The starting design is a 74-residue helical minibinder that sits against the strands and nearby loops of a DUF736 domain-containing protein from an unclassified Magnetospirillum. All structures and outcomes described here are predictions from a structural model, plausible but untested by experiment.

Target sequence: MANLGNLTQVAERGGLPVLRGLLVSMVLETDIAIDPSGELSRKDSPIFRVRLKTPSGRPFDAGTAYRNEIKTGENAGGFMWSIRIAKQPGIPDGMDLVAWPDGEGWYLAMGGNSAPASRPASAPADDVDGDAIPF

Starting binder sequence: SRLEEIARERAEQLRAVRRLHRLQLALESLGPGEAAEVRRTDPEYREAFRRNIEAQRRIDALDEEEERLRRAAA

Folding the sequences together gives this model.
Amino acid sequence: MANLGNLTQVAERGGLPVLRGLLVSMVLETDIAIDPSGELSRKDSPIFRVRLKTPSGRPFDAGTAYRNEIKTGENAGGFMWSIRIAKQPGIPDGMDLVAWPDGEGWYLAMGGNSAPASRPASAPADDVDGDAIPF
Amino acid sequence: SRLEEIARERAEQLRAVRRLHRLQLALESLGPGEAAEVRRTDPEYREAFRRNIEAQRRIDALDEEEERLRRAAA
């Protein structure tokens, strides 16, 4: 199973984290940036903006992310991230990623219905914004 | 030009970011307790982690400066 990269908190904006990292596979490498959008979902969860970079290095809005509290297990009380990369040329179905705790940061992996990091056992409103993003 | 200097520095900062990622991949060959100990105590890992945060912050600043320069030229 490939580790698809990492995220690290590099700043804070309005009490919310700002993350930076790499999205890496055998076929691509790009910067990934996650910033508070200033907007809330219908469930009052902060929406985060996901940006990637083109091969020429230009940032572009690529999708959205949500932070979810992990309720059980060795990482309880920490956070994981659900990341949705929108449909685009080259990714016709979009891409679901998750970020799971890894030391002082997170590692990236493919998301899915059975991914342990993508379905915390917390309140239903937070669950919707976690794995089942209301978009 | 300033745009060329930005590109050169961004590339240097990206090397620090990639270095941390390579160290993290190398940790996957260890058991979880051993990997956690390296993250906590290994001087090379600790320096790479610190430099990664600094590099990412610098890349942000360079990206913002580039955007300003391109708008001023438009």

On binder helix 1, Val17, His21 and Leu25 lie against target Leu22, Gly5, Val24 and Asn3, while Arg18, Gln24 and Glu28 make polar contacts. Helix 2 extends Arg39 to target Asp102. Helix 3 runs from target Glu104 across Thr8 and Val10 to Arg20, Lys53 and Arg58. Each round makes substitutions in the parent, the best binder so far.

Round 1 tests Asn52His + Asp60Glu on helix 3. Asn52 hydrogen-bonds to target Thr8, and Asp60 rests against target Arg20 in a salt bridge. The variant is a far poorer predicted binder. His52 only grazes target Asn6 and Thr8, while Glu60 keeps the bridge and meets target Val10. The binder shifts, rearranging the contacts of helix 1. The lost hydrogen bond or the longer acid could be responsible.

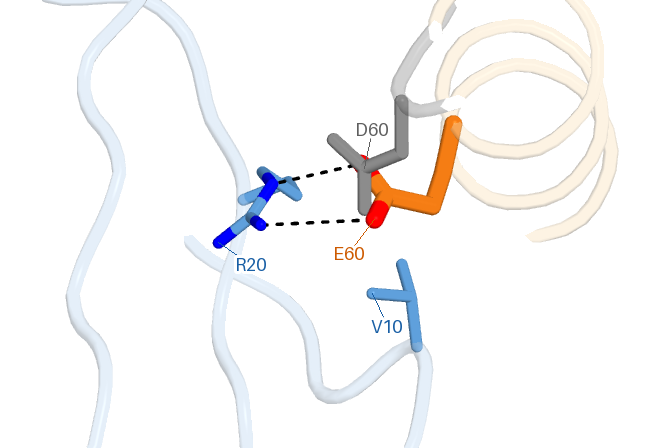
Asp60Glu beside target Val10 and Arg20, with the old side chain gray, the new one orange and target residues blue. In every panel, a dashed line is a polar contact in that particular model; a bond that most other predictions lack is treated as absent in the text.

Round 2 makes Arg46Ile + Gln56Met, also on helix 3. Arg46 forms a salt bridge with target Glu104, and Gln56 lies against target Val10 and Arg20. The result is a much poorer predicted binder, with no reliable placement on the target. Isoleucine cannot keep the charge pair, which may matter, but its effect cannot be separated from that of the methionine.

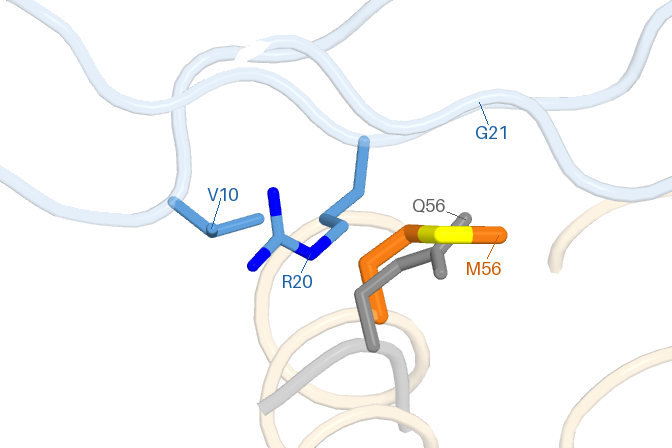
Gln56Met with target Val10, Arg20 and Gly21.

Round 3 combines Arg46Lys + Arg57Asn. Arg46 is the partner of target Glu104, while Arg57, further along helix 3, leans on target Val10 and hydrogen-bonds to its backbone. This too is a far poorer predicted binder, and its pose is uncertain. Lysine preserves the charge at position 46, so the cost may lie in losing arginine's reach and hydrogen-bonding geometry at either site.

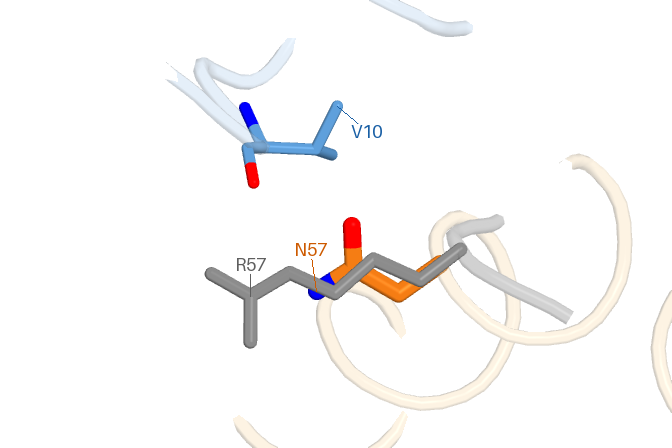
Arg57Asn with target Val10.

In round 4, Ile53Thr changes a helix 3 residue that sits on target Thr8 and Val10. The substitution yields a far poorer predicted binder. Thr53 retains only the Thr8 contact, and binder Phe49 comes away from Thr8. New polar contacts to target Asp31 and Asp102 do not compensate. The strand surface here probably needs the nonpolar bulk of isoleucine.

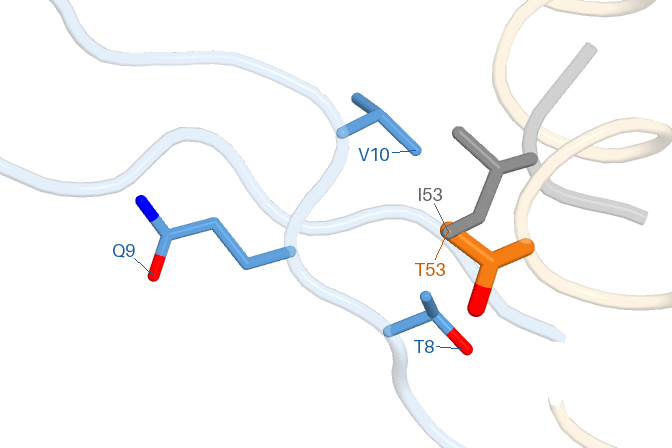
Ile53Thr with target Thr8, Gln9 and Val10.

Round 5 introduces Gln24Lys on helix 1, where glutamine hydrogen-bonds to target Asn6. The variant is a better predicted binder and becomes the parent. Lys24 lies along Asn6 and reaches target Asp102, forming a salt bridge and a hydrogen bond to its backbone. Binder His21 now hydrogen-bonds to Asn6. The gain likely comes from adding a charge pair while Asn6 keeps a polar partner.

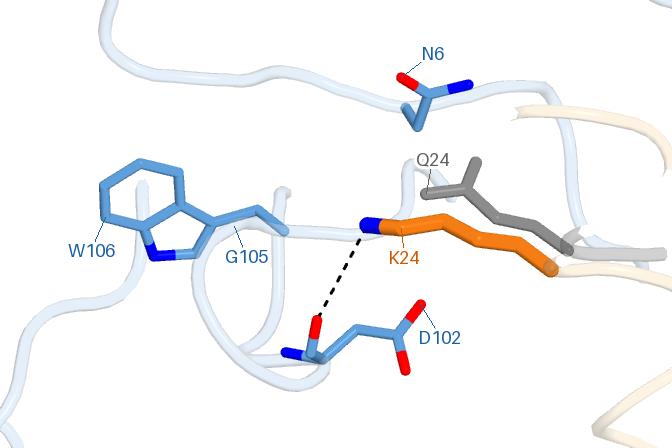
Gln24Lys with target Asn6, Asp102, Gly105 and Trp106.

Round 6 applies Leu14Val + Lys24Ile to helix 1. Leu14 brushes target Leu22, Glu29 and Asp31, and Lys24 engages target Asn6 and Asp102. Compared with the parent, this is a much poorer predicted binder. Val14 has no persistent contact, and Ile24 touches Asn6 but loses Asp102. The missing charge pair is a plausible cause, though valine's weaker preference for helices may contribute.

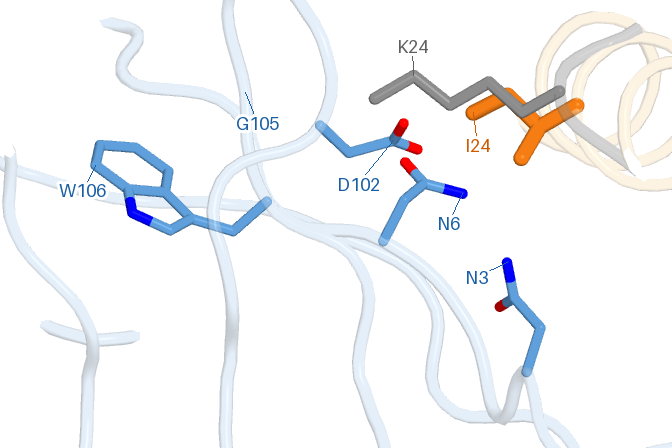
Lys24Ile with target Asn3, Asn6, Asp102, Gly105 and Trp106.

Round 7 tests Arg70Tyr near the end of helix 3, where the arginine lies close to the similarly charged target Arg58. Predicted binding is about the same, and the parent is kept. Tyr70 rests against Arg58 without the opposing charges, which suggests that any repulsion at this edge costs little.

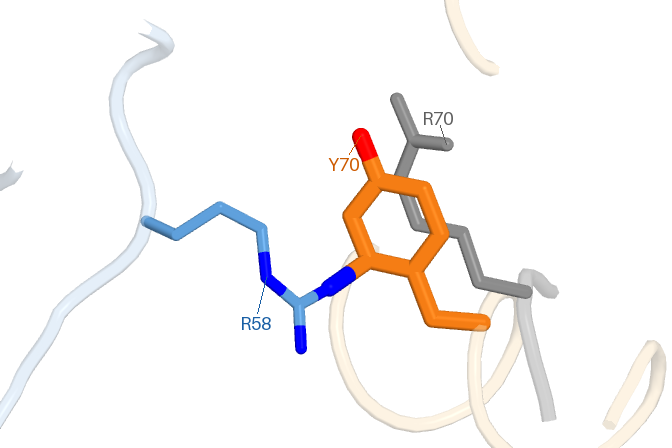
Arg70Tyr with target Arg58.

Round 8 pairs Arg18Gln + Ile59Leu. Arg18 on helix 1 lies against target Glu29 in a salt bridge, and Ile59 on helix 3 skims target Asp31 and Lys53. A far poorer predicted binder results. Gln18 offers Glu29 only a hydrogen bond, and Leu59 stays in marginal contact with Asp31. Losing the charge pair seems the likelier explanation, although neither substitution is tested alone.

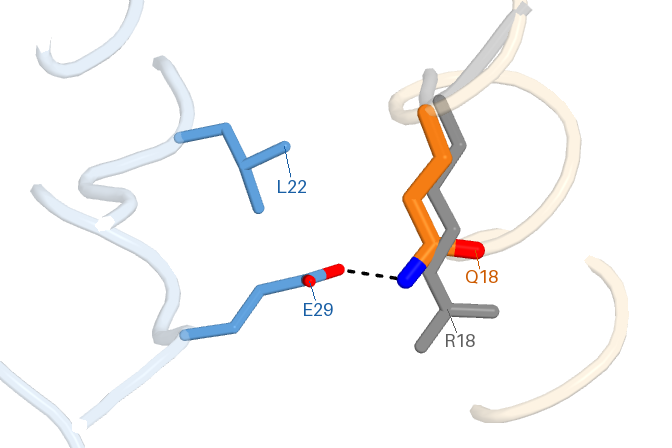
Arg18Gln with target Leu22 and Glu29.

Round 9 makes Glu28Ala + Asp60Ser. Glu28 on helix 1 hydrogen-bonds to target Asn3, and Asp60 pairs with target Arg20. The variant is a poorer predicted binder. Ala28 makes no lasting contact, Ser60 replaces the salt bridge with a hydrogen bond, and binder Lys24 loses its bond to the backbone of target Asp102. Any of these polar losses could contribute.

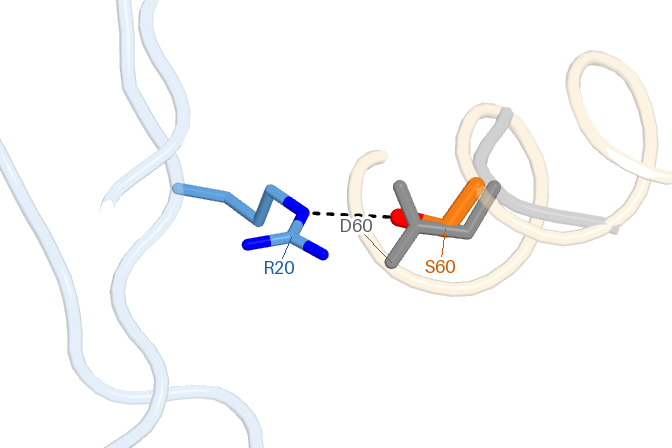
Asp60Ser with target Arg20.

Round 10 introduces Arg39Asn + Ile53Asn. Arg39 on helix 2 contacts target Gly103 and forms a salt bridge with Asp102, while Ile53 covers target Thr8 and Val10. Together they give a far poorer predicted binder. The pose shifts, Asn39 reduces the bridge to a hydrogen bond, and Asn53 loses Val10. This echoes Ile53Thr and fits a need for nonpolar bulk at position 53, leaving the share of position 39 unknown.

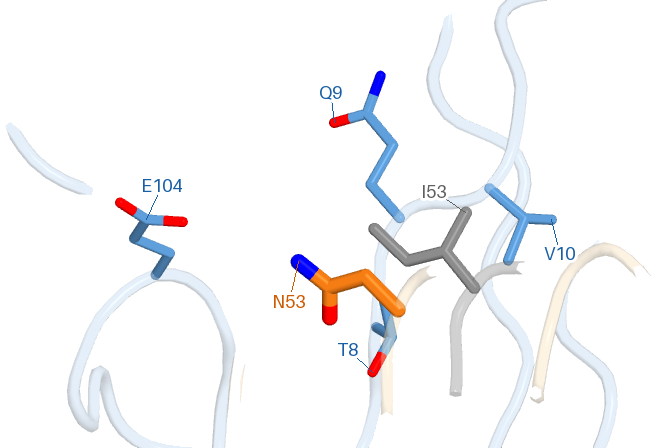
Ile53Asn with target Thr8, Gln9, Val10 and Glu104.

In round 11, Arg46Tyr replaces the salt-bridge partner of target Glu104. The design is a far poorer predicted binder and has no well-defined position on the target. This single substitution shows that position 46 matters in its own right. Its charge pair, which a neutral ring cannot supply, probably helps locate helix 3.

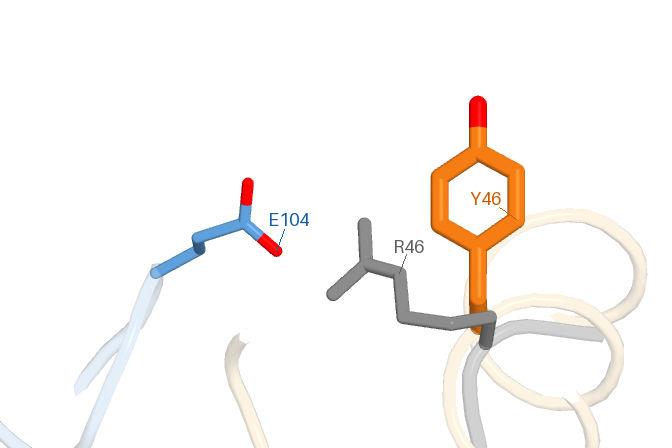
Arg46Tyr with target Glu104, the variant overlaid on the parent's pose.

Round 12 tests Arg46Glu + Arg57Phe, changing the arginines that contact target Glu104 and Val10, respectively. The outcome is a much poorer predicted binder that docks differently. Glu46 pairs with target Arg119 and touches Pro120, while Phe57 lies on target Thr54, Pro55, Phe60 and Pro89. The original pose is probably disfavored because glutamate would repel Glu104 and a phenyl ring cannot hydrogen-bond to the Val10 backbone.

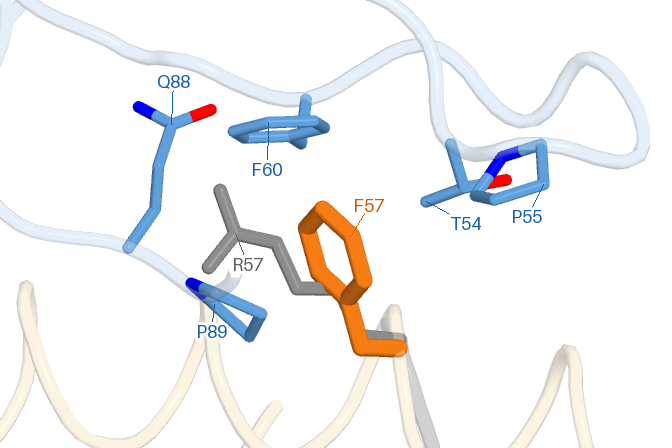
Arg57Phe with target Thr54, Pro55, Phe60, Gln88 and Pro89, the parent overlaid on the new pose.

Round 13 combines Glu28Ala + Ile59Glu. Glu28 bonds to target Asn3, and Ile59 lightly touches target Asp31 and Lys53. The variant is neither a better nor a poorer predicted binder, and is not carried forward. Ala28 again loses contact, and Glu59 sits near the like charge of Asp31. Binder Asn52 also loses its bond to target Thr8. Both substituted sites appear tolerant, which points tentatively to Asp60Ser as the liability in round 9.

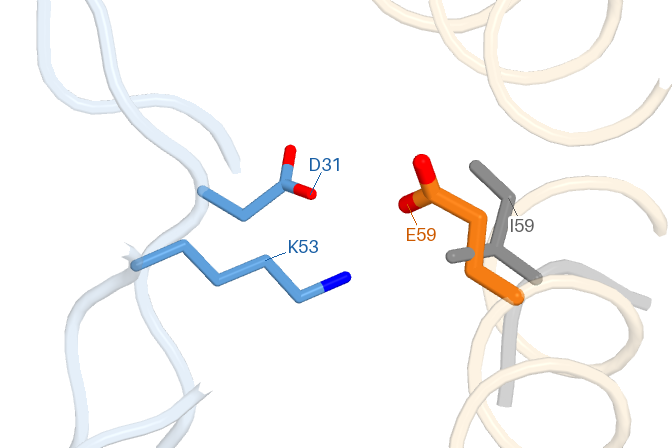
Ile59Glu with target Asp31 and Lys53.

Round 14 makes Arg18Asn + Lys24Arg at the helix 1 residues that form salt bridges with target Glu29 and Asp102. This is a far poorer predicted binder, for which no dependable pose emerges. As in round 8, the charge facing Glu29 is removed, which may explain the decline. Arginine might also fit position 24 less well than lysine.

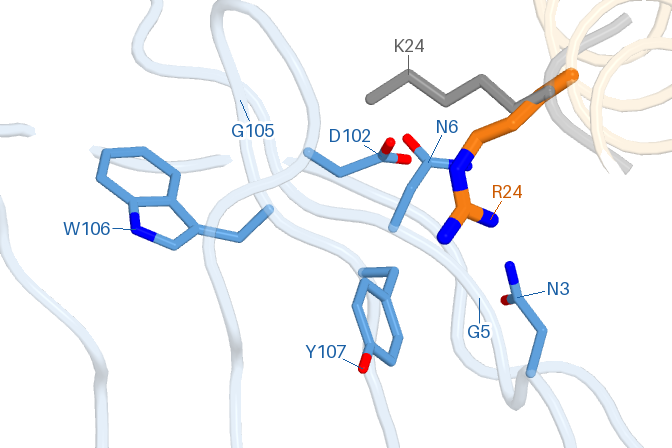
Lys24Arg, overlaid on the parent's pose, with target residues including Asn6, Asp102 and Trp106.

Round 15 places Phe49Arg on helix 3, where the ring lies against target Thr8 and Glu104. The substitution produces a far poorer predicted binder that cannot be placed with confidence. Although arginine could in principle pair with Glu104, the site seems to depend on the broad nonpolar surface of the ring.

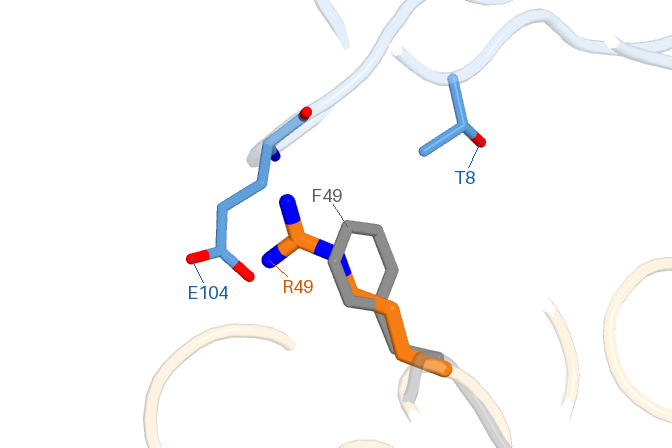
Phe49Arg with target Thr8 and Glu104, the variant overlaid on the parent's pose.

Round 16 tests Leu20Phe + Gln56Phe. Leu20 on helix 1 just reaches target Thr8, and Gln56 rests on target Val10 and Arg20. The pair makes a better predicted binder and joins Lys24 in the new parent. Phe20 only grazes target Asn6 and Thr8, whereas Phe56 lies over target Arg20 and Gly21. Binder His21 gains contact with target Leu22, while Asn52 loses its hydrogen bond and Asp60 its close packing. A ring may suit the flat patch at Gly21, but the credit cannot be divided between the substitutions.

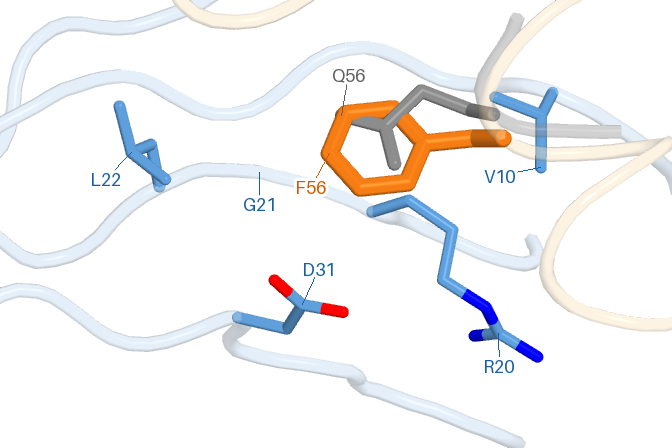
Gln56Phe with target Val10, Arg20, Gly21, Leu22 and Asp31.

In round 17, His21Tyr alters a helix 1 residue that touches target Gly5 and Leu22 and hydrogen-bonds to Asn6. It is a comparable predicted binder, so the parent stands. Tyr21 contacts target Gly5, Asn6, Leu22 and Val24, and hydrogen-bonds to Asn3 and to the backbone at Asn3 and Gly5. These richer contacts do not explain the lack of gain.

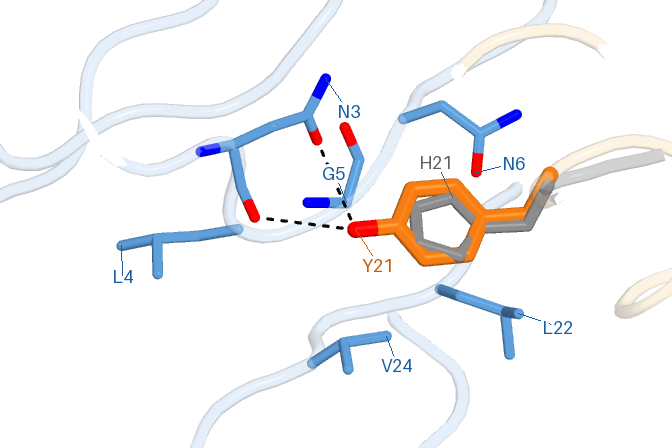
His21Tyr with target Asn3, Leu4, Gly5, Asn6, Leu22 and Val24.

Round 18 introduces Phe20Tyr + Arg57Trp. Phe20 skims target Asn6 and Thr8, and Arg57 lies on target Val10 while bonding to its backbone. The result is a poorer predicted binder. Tyr20 settles against Asn6, and Trp57 keeps the backbone hydrogen bond but loses the packing on Val10. A rigid indole may be less able than arginine to do both, though the added hydroxyl at position 20 could also carry a cost.

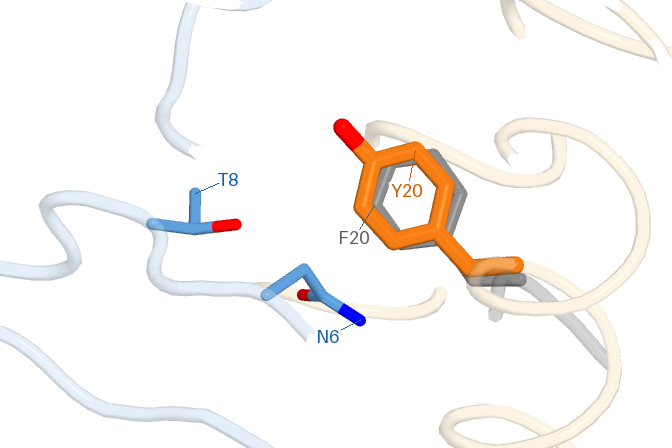
Phe20Tyr with target Asn6 and Thr8.

Round 19 makes Leu14Ser on helix 1, where leucine has only glancing contact with target Asp31. Predicted binding is essentially unchanged, and the parent is retained. Ser14 has no consistent partner, so this position seems to add little to the interface. That makes Lys24Ile the likelier cause of the decline in round 6.

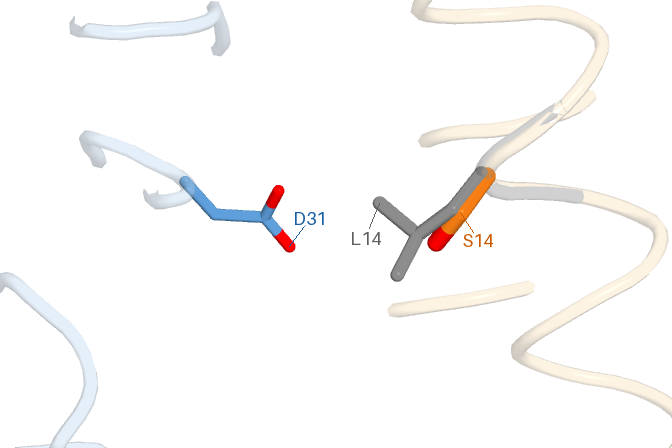
Leu14Ser with target Asp31.

The best design overall is the one from round 16, carrying Leu20Phe + Gln24Lys + Gln56Phe. It is a far better predicted binder than the starting design, and its interface is modelled with confidence.

Final binder sequence: SRLEEIARERAEQLRAVRRFHRLKLALESLGPGEAAEVRRTDPEYREAFRRNIEAFRRIDALDEEEERLRRAAA

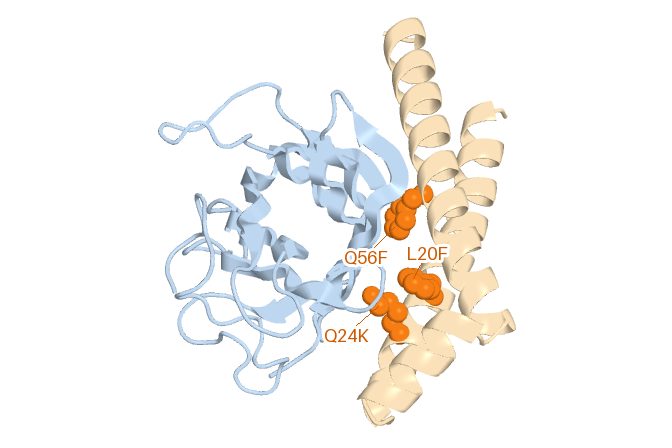
The final complex, with the target pale blue, the binder pale orange and the side chains that differ from the start as orange spheres.

For this target, the predictions favor a nonpolar center on helix 3 surrounded by complementary charges. The center needs a ring like Phe49 against target Thr8 and Glu104, and aliphatic bulk like Ile53 over target Thr8 and Val10. Phe56 over target Arg20 and Gly21 is favored in combination with binder Phe20. Among the charges, the clearest cases are Arg46 facing target Glu104 and Lys24 facing target Asp102. Paired substitutions give less direct support to Arg18 at target Glu29, Arg39 at target Asp102, Asp60 at target Arg20, and Arg57 at the backbone of target Val10.

The predictions disfavor polar replacements at binder positions 49 and 53, removal of the positive charges facing the target's acids, and the replacements of Arg57 tried here. Binder positions 14, 21, 28, 59 and 70 each accept at least one substitution with little change in predicted binding. They offer room for variation, provided the central packing and its surrounding salt bridges are preserved.